The target is a bacterial 8-amino-7-oxononanoate synthase, possibly a single domain of it: MLQGDERRAQLQRRIAELRAGITTLNLPFELVPSRTGIQALVIGDNVKTLAVAAKLLEQGYWVPAIRPPTVPVGSARLRISLSAAHTPGHITGLVDALAKAV

The starting design is a 67-residue minibinder: QKELDKLYYQEELEIEKIHRKHGNKFGIRIPEDVDVNSPKIKKEMKEFQKDMDSLEKKFDKLEKELQ

The two are predicted to dock like this:
Amino acid sequence: MLQGDERRAQLQRRIAELRAGITTLNLPFELVPSRTGIQALVIGDNVKTLAVAAKLLEQGYWVPAIRPPTVPVGSARLRISLSAAHTPGHITGLVDALAKAV
Amino acid sequence: QKELDKLYYQEELEIEKIHRKHGNKFGIRIPEDVDVNSPKIKKEMKEFQKDMDSLEKKFDKLEKELQ
């Protein structure tokens, strides 16, 4: 068994699960194209982005708001940092929490 | 195409290294036994975000050089 290949496959499954889950929410926010464990949801407004991040933290999900000057003005976003150690339950839990926070 | 695939694979490996560097404690679900209010954990969370910021900047630059 190639454990390195399996960990990569698990990471890609978590990414696909996250992206599908967020797409199903039909949010008016851009989920930036990404094939890696760094997934970004652009909310745009600084105050709104911070409020969503705070609501996620209240539910046990730490997904920080990335704001200017790190990103351009008007493009504040949530940075979702995935690893191969995350489970499907982590992903569905995050998607459910996000639906409540927006 | 093929160079972008290699670059994304390298980025994936670096992201995983950052997670391991921080004990796999950060990401989307903080373990229940980690006190996010402690000054030590808050400092480590900031270091994790700095590592991710630096990684993103590095690979964004490299990706643009391939375009």

The binder meets the site with two helices and the loop between them. Helix 1 runs past target Arg7, Arg8, Arg35 to Ile38, and Ser81 to Ser83. The loop lies against target Tyr61, Trp62, His86, His90 and Leu94, while helix 2 covers target Ile38, Trp62, Pro64 and Arg79. All structures and outcomes here are computed predictions, untested by experiment. Below, residues belong to the binder unless marked as the target's, and the reference is the best design so far.

## Mutant 1

Arg29Lys, in the loop, is favored by the calculation over the starting design. Lysine keeps the positive charge and rests on target Tyr61 and His90, as arginine does. The benefit may come from nearby, where Gly27 gains a backbone hydrogen bond with target Ser81. This mutant becomes the reference.

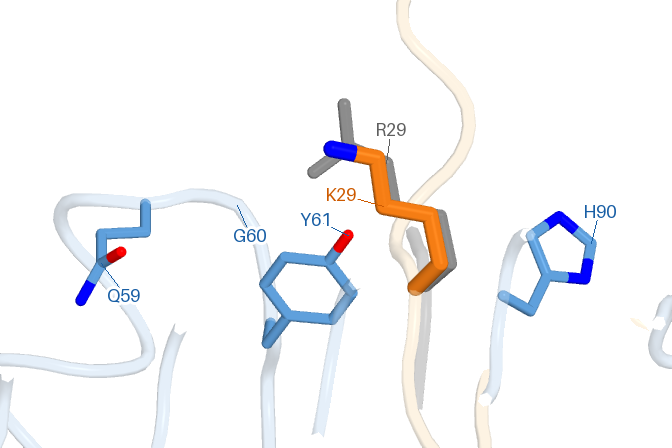
Arg29Lys, with the old side chain in gray, the new one in orange, and target Tyr61 and His90 in blue. Dashes in these pictures mark polar contacts in a single prediction; a bond that most other predictions lack is treated as absent in the text.

## Mutant 2

The calculation disfavors Glu16Asp in helix 1. Glutamate lies against target Ser83 and hydrogen-bonds to the backbone of target Ala84, whereas the shorter aspartate forms a salt bridge with target Arg7. The Gly27 backbone bond also disappears. Reach seems to matter as well as charge, and Glu16 stays.

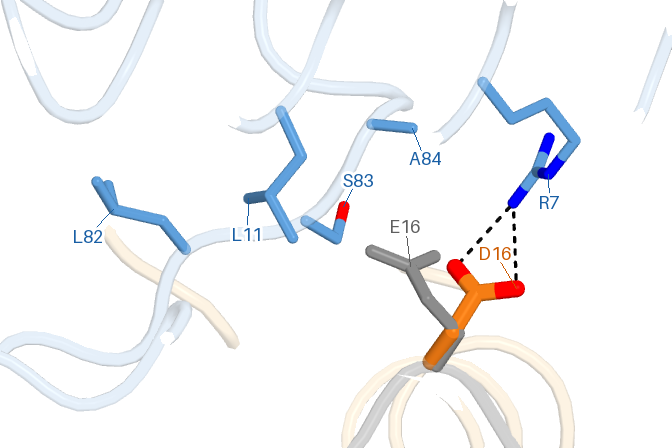
Glu16Asp beside target Arg7, Ser83 and Ala84.

## Mutant 3

Tyr8Glu and Glu11Ser in helix 1, with Ile28Val in the loop, are strongly disfavored. Positions 8 and 11 still touch target Arg35 and Thr36, and valine preserves the backbone pairing with target Trp62. Elsewhere, Glu12 loses its salt bridge to target Arg8, Ile15 leaves target Ile38, and Glu16 leaves target Ser83. This suggests a loosened helix 1, although no single substitution can be blamed.

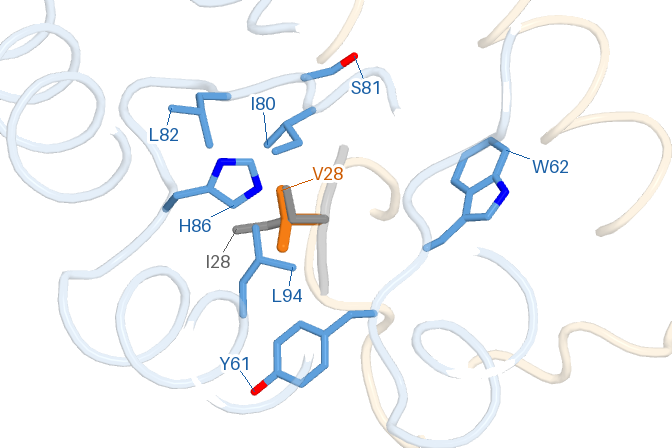
Ile28Val among target Tyr61, Trp62, Leu82, His86 and Leu94.

## Mutant 4

His19Thr in helix 1, combined with Ile28Tyr and Ile30Pro in the loop, is heavily disfavored. The binder cannot be placed reliably, so only the old contacts offer clues. His19 fits against target Ser81 to Ser83, Ile28 occupies a patch that tyrosine may overfill, and Ile30 pairs with the backbone of target Gly60. Proline lacks an amide hydrogen and could disrupt such pairing.

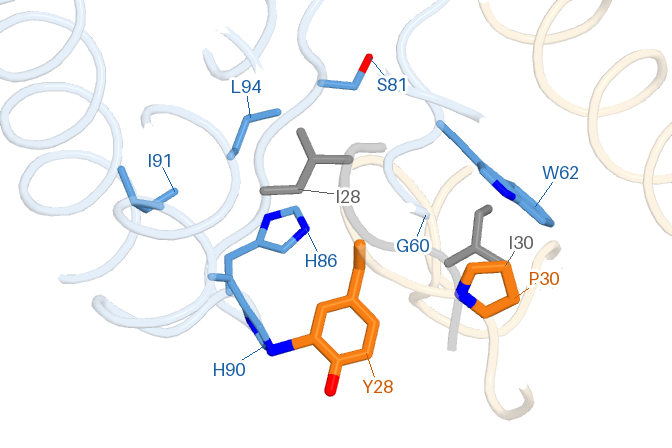
Ile28Tyr and Ile30Pro with target Gly60, Trp62, His86, His90 and Leu94.

## Mutant 5

In helix 2, Asp53Trp is disfavored by a wide margin. A salt bridge to target Arg79 gives way to simple packing, Gln49 loses a hydrogen bond to the same arginine, and Gly27 and Ile30 lose their backbone bonds to the target. A bulky ring probably fits poorly where a small polar group can engage the arginine.

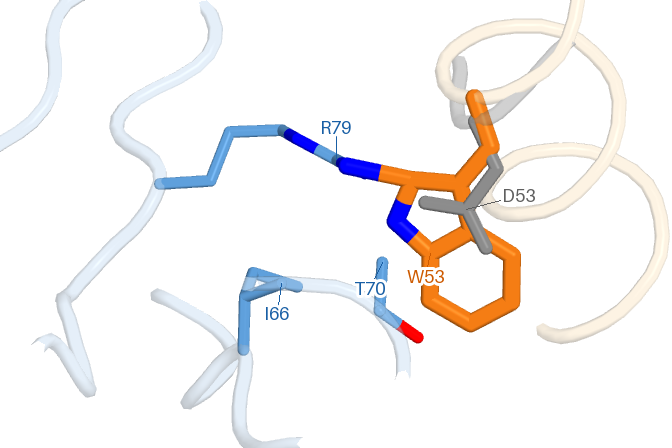
Asp53Trp near target Ile66, Thr70 and Arg79.

## Mutant 6

The loop substitution Ile28Thr, together with Phe48Trp and Leu55Gly in helix 2, is strongly disfavored, and no dependable complex emerges. Threonine brings a hydroxyl to the contact with target Leu82 and Leu94, and tryptophan adds bulk where Phe48 meets target Trp62 and Ser81. Leu55 only grazes target Ile38, but glycine tends to destabilize helices. Any of these could contribute.

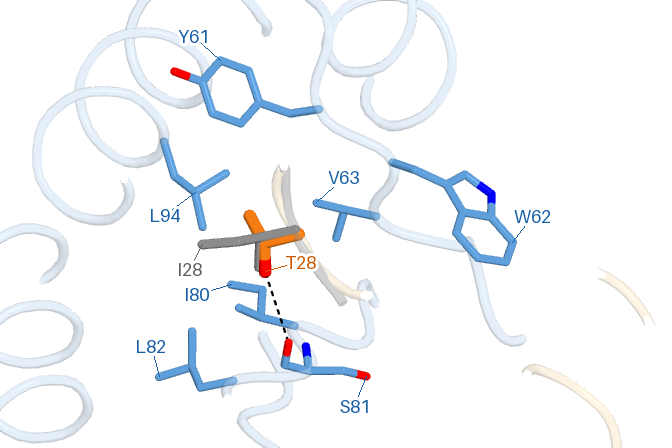
Ile28Thr beside target Tyr61, Trp62, Leu82 and Leu94.

## Mutant 7

The calculation is essentially indifferent to Tyr8Ser and Glu12Asn in helix 1 with Lys29Leu in the loop. Serine gives up the packing on target Arg35. Asparagine exchanges the salt bridge with target Arg8 for hydrogen bonds to the backbone of target Arg35 and Gly37, while leucine keeps lysine's partners. Gains and losses may cancel, and the reference still carries only Arg29Lys.

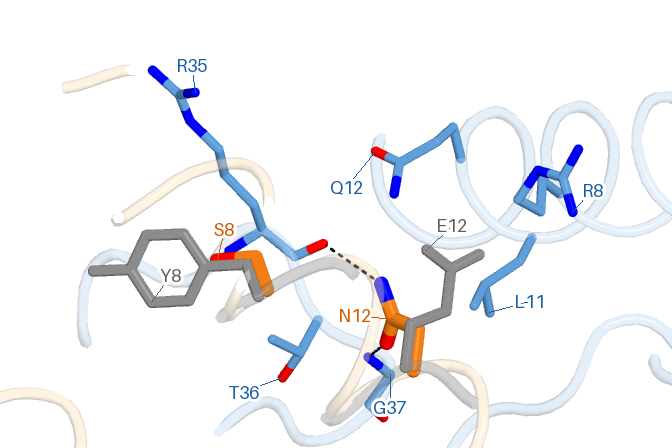
Glu12Asn and Tyr8Ser with target Arg8, Leu11, Arg35, Thr36 and Gly37.

## Mutant 8

Gln49Asn, in helix 2, is favored. The shorter amide retains the packing on target Trp62 and Pro64, and its backbone still bonds to target Arg79, though glutamine's side-chain bond to that arginine is gone. The contacts do not explain the improvement. Asn49 joins Lys29 in the reference.

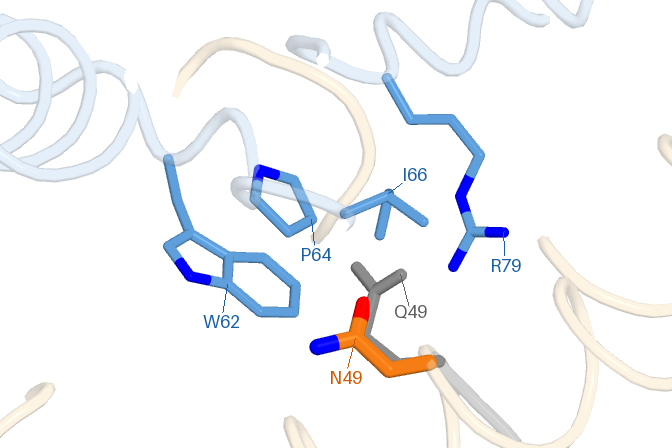
Gln49Asn beside target Trp62, Pro64 and Arg79.

## Mutant 9

The calculation favors Gln1Ser at the amino terminus, Ile28Val in the loop and Asp53Asn in helix 2, taken together. Position 1 has no lasting target contact in either form. Valine trades target Leu82 for target Tyr61 and keeps the backbone pairing with target Trp62. Asparagine holds target Arg79 by a hydrogen bond in place of a salt bridge, and His19 gains a bond to the backbone of target Ser81.

The binder may settle more closely, but the credit cannot be divided. Ile28Val also occurs in the disfavored mutant 3, which shows how little a group's outcome says about one member. All three substitutions enter the reference.

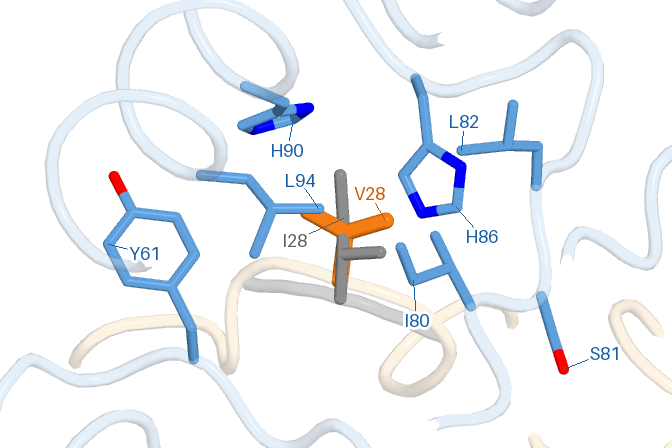
Ile28Val among target Tyr61, Leu82, His86, His90 and Leu94.

## Mutant 10

Asp5Glu in helix 1, with Met45Ala and Met52Trp in helix 2, is heavily disfavored, leaving the binder's placement uncertain. In the reference, Asp5 pairs with target Arg35, Met45 covers target Trp62, and Met52 lies against target Ile38 and Arg79. Alanine may leave a gap, and a rigid tryptophan may crowd a space that suits flexible methionine.

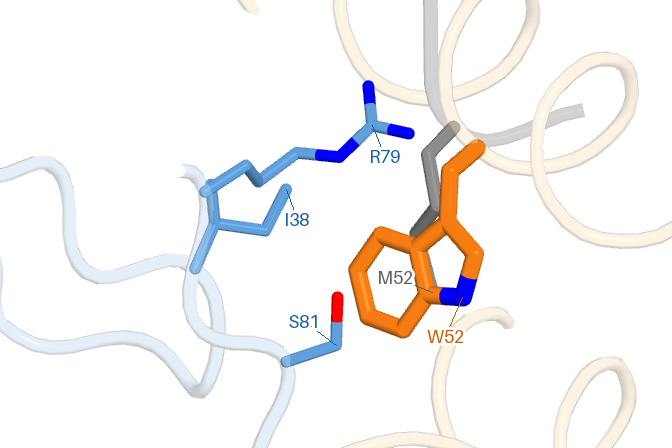
Met52Trp near target Ile38, Arg79 and Ser81.

## Mutant 11

Glu12Trp and Ile15Tyr in helix 1, plus the reversion Asn53Asp in helix 2, are strongly disfavored. Tryptophan spreads over target Arg7, Arg8 and Leu11, tyrosine bonds to the backbone of target Gly37 and Leu82, and aspartate restores the salt bridge to target Arg79. However, positions 5 and 12 lose their salt bridges, and Glu16 leaves target Ser83 and Ala84. The large rings may make their contacts at the expense of the rest of the helix.

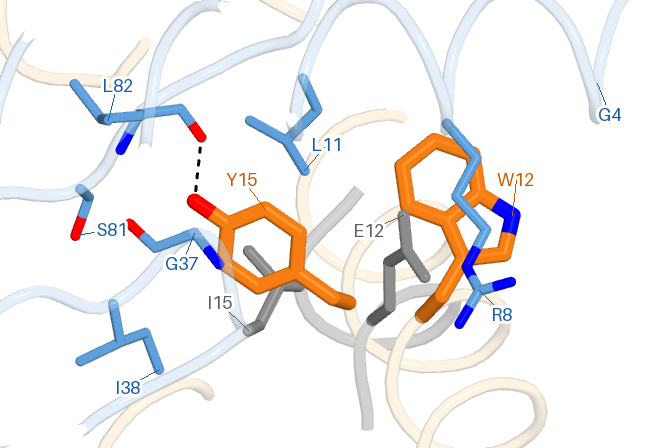
Ile15Tyr and Glu12Trp with target Arg8, Leu11, Gly37, Ile38 and Leu82.

## Mutant 12

The calculation disfavors the combination of Tyr8Glu in helix 1, Gly27Trp in the loop and Glu56Ile in helix 2. Glu8 gains a salt bridge with target Arg35, while Ile56 forfeits one with target Arg79. Where glycine only brushes the surface, tryptophan reaches target Ala85, but Val28 loses target His86 and Glu16 again leaves target Ser83 and Ala84. The new contacts apparently fail to repay the losses.

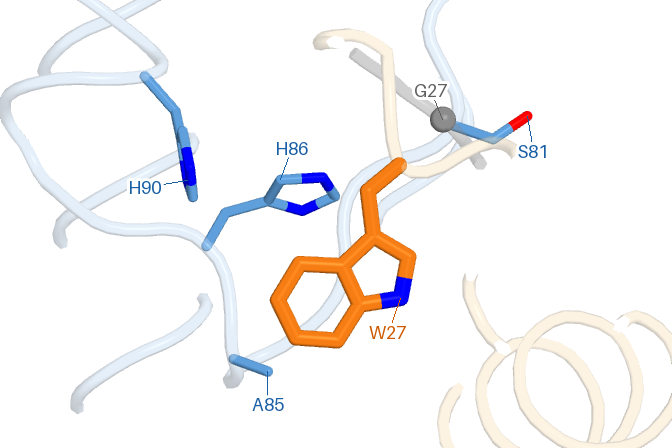
Gly27Trp beside target Ser81, Ala85, His86 and His90.

## Mutant 13

Lys29Trp and Val36Glu in the loop, with Phe48Thr in helix 2, are disfavored by a large margin. Trp29 keeps lysine's partners, and Glu36 makes fuller contact with target Leu57. Threonine still touches target Trp62 but no longer target Ser81, and His19 loses both its packing on that serine and its bonds to the target backbone. Phe48 may help support this region, though it is not tested alone.

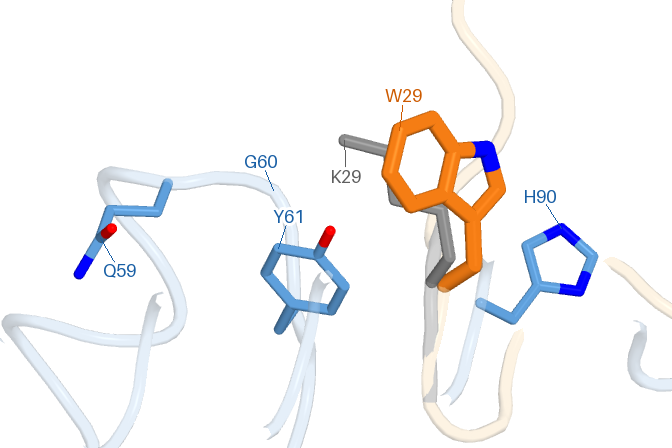
Lys29Trp near target Gln59, Gly60, Tyr61 and His90.

## Mutant 14

Asn24Gly and Val28Ile in the loop, with Asn49Leu in helix 2, are disfavored. Glycine drops a marginal contact with target Ser83, isoleucine returns from target Tyr61 to target Leu82, and leucine keeps target Pro64 but loses target Trp62. His19 also loses its bond to target Ser81, and Met52 leaves target Ile38. Several small losses plausibly add up.

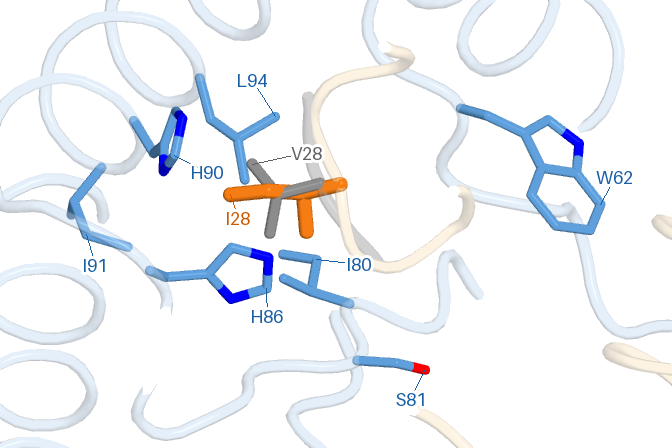
Val28Ile among target Trp62, His86, His90 and Leu94.

## Mutant 15

Leu4Glu, Asp5Leu and Ile15Val, all in helix 1, are disfavored by the calculation. Position 4 gives up only a glancing contact, and valine still rests on target Ile38. The clearest loss, and a possible cause, is the salt bridge from Asp5 to target Arg35, which leucine cannot form.

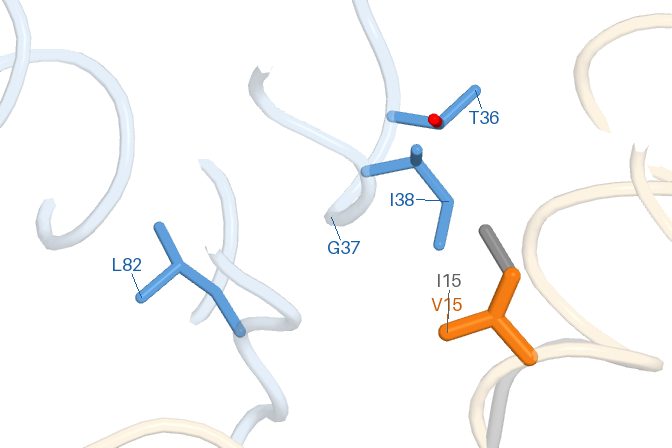
Ile15Val beside target Thr36, Gly37, Ile38 and Leu82.

## Mutant 16

Tyr9Lys, in helix 1, is neither favored nor disfavored to any clear degree. A ring lying against target Arg8 becomes a positive charge close to it, and Glu12 loses its salt bridge to that arginine. As in mutant 7, this bridge appears dispensable. The reference is unchanged.

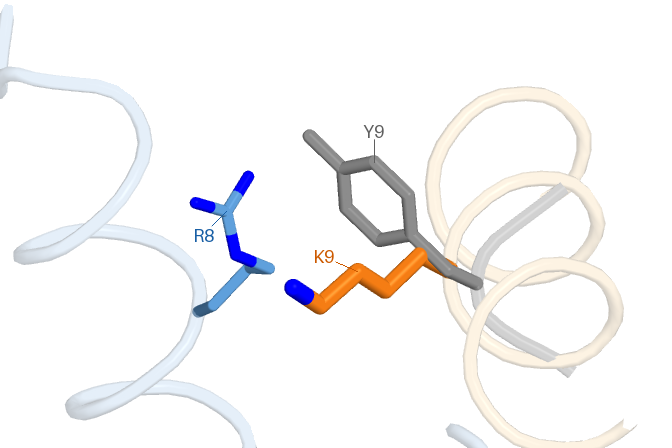
Tyr9Lys next to target Arg8.

## The resulting design

The best design is mutant 9, which the calculation strongly favors over the start. It carries Gln1Ser, Ile28Val, Arg29Lys, Gln49Asn and Asp53Asn.

Its sequence is: SKELDKLYYQEELEIEKIHRKHGNKFGVKIPEDVDVNSPKIKKEMKEFNKDMNSLEKKFDKLEKELQ

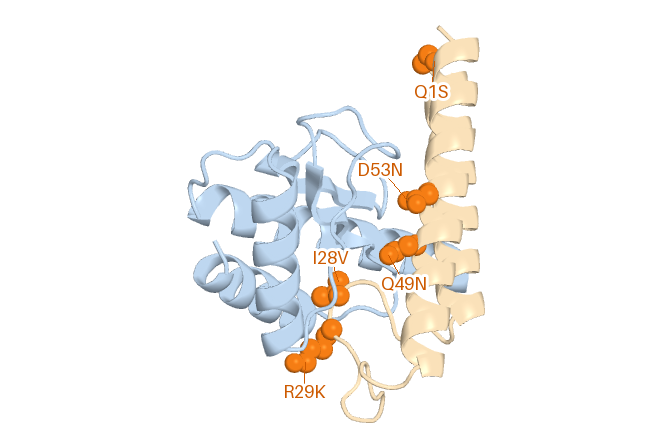
The final complex, with the target in pale blue, the binder in pale orange and side chains that differ from the start as orange spheres.

The predictions favor a loop whose backbone pairs with target Gly60 and Trp62, with a compact hydrophobic residue such as valine at position 28 and isoleucine retained at 30. At position 29, lysine is preferred to arginine, though leucine's tolerance in one combination suggests that charge is optional.

In helix 2, the favored pattern keeps Met45, Phe48 and Met52 as a nonpolar cover over target Trp62 and Ile38. Around target Arg79 it places small polar residues, Asn49 and Asn53, and the acidic Glu56. In helix 1, it keeps Asp5 opposite target Arg35, Ile15 on target Ile38, and Glu16 and His19 within reach of the target backbone from Ser81 to Ala84. The contacts that positions 9 and 12 make with target Arg8 appear more forgiving.

The predictions argue most directly against shortening Glu16 or placing tryptophan at 53. With less certainty, because the substitutions come in groups, they also discourage large aromatic residues at 12, 15, 27, 28 and 52, proline at 30, and replacement of His19 or Phe48.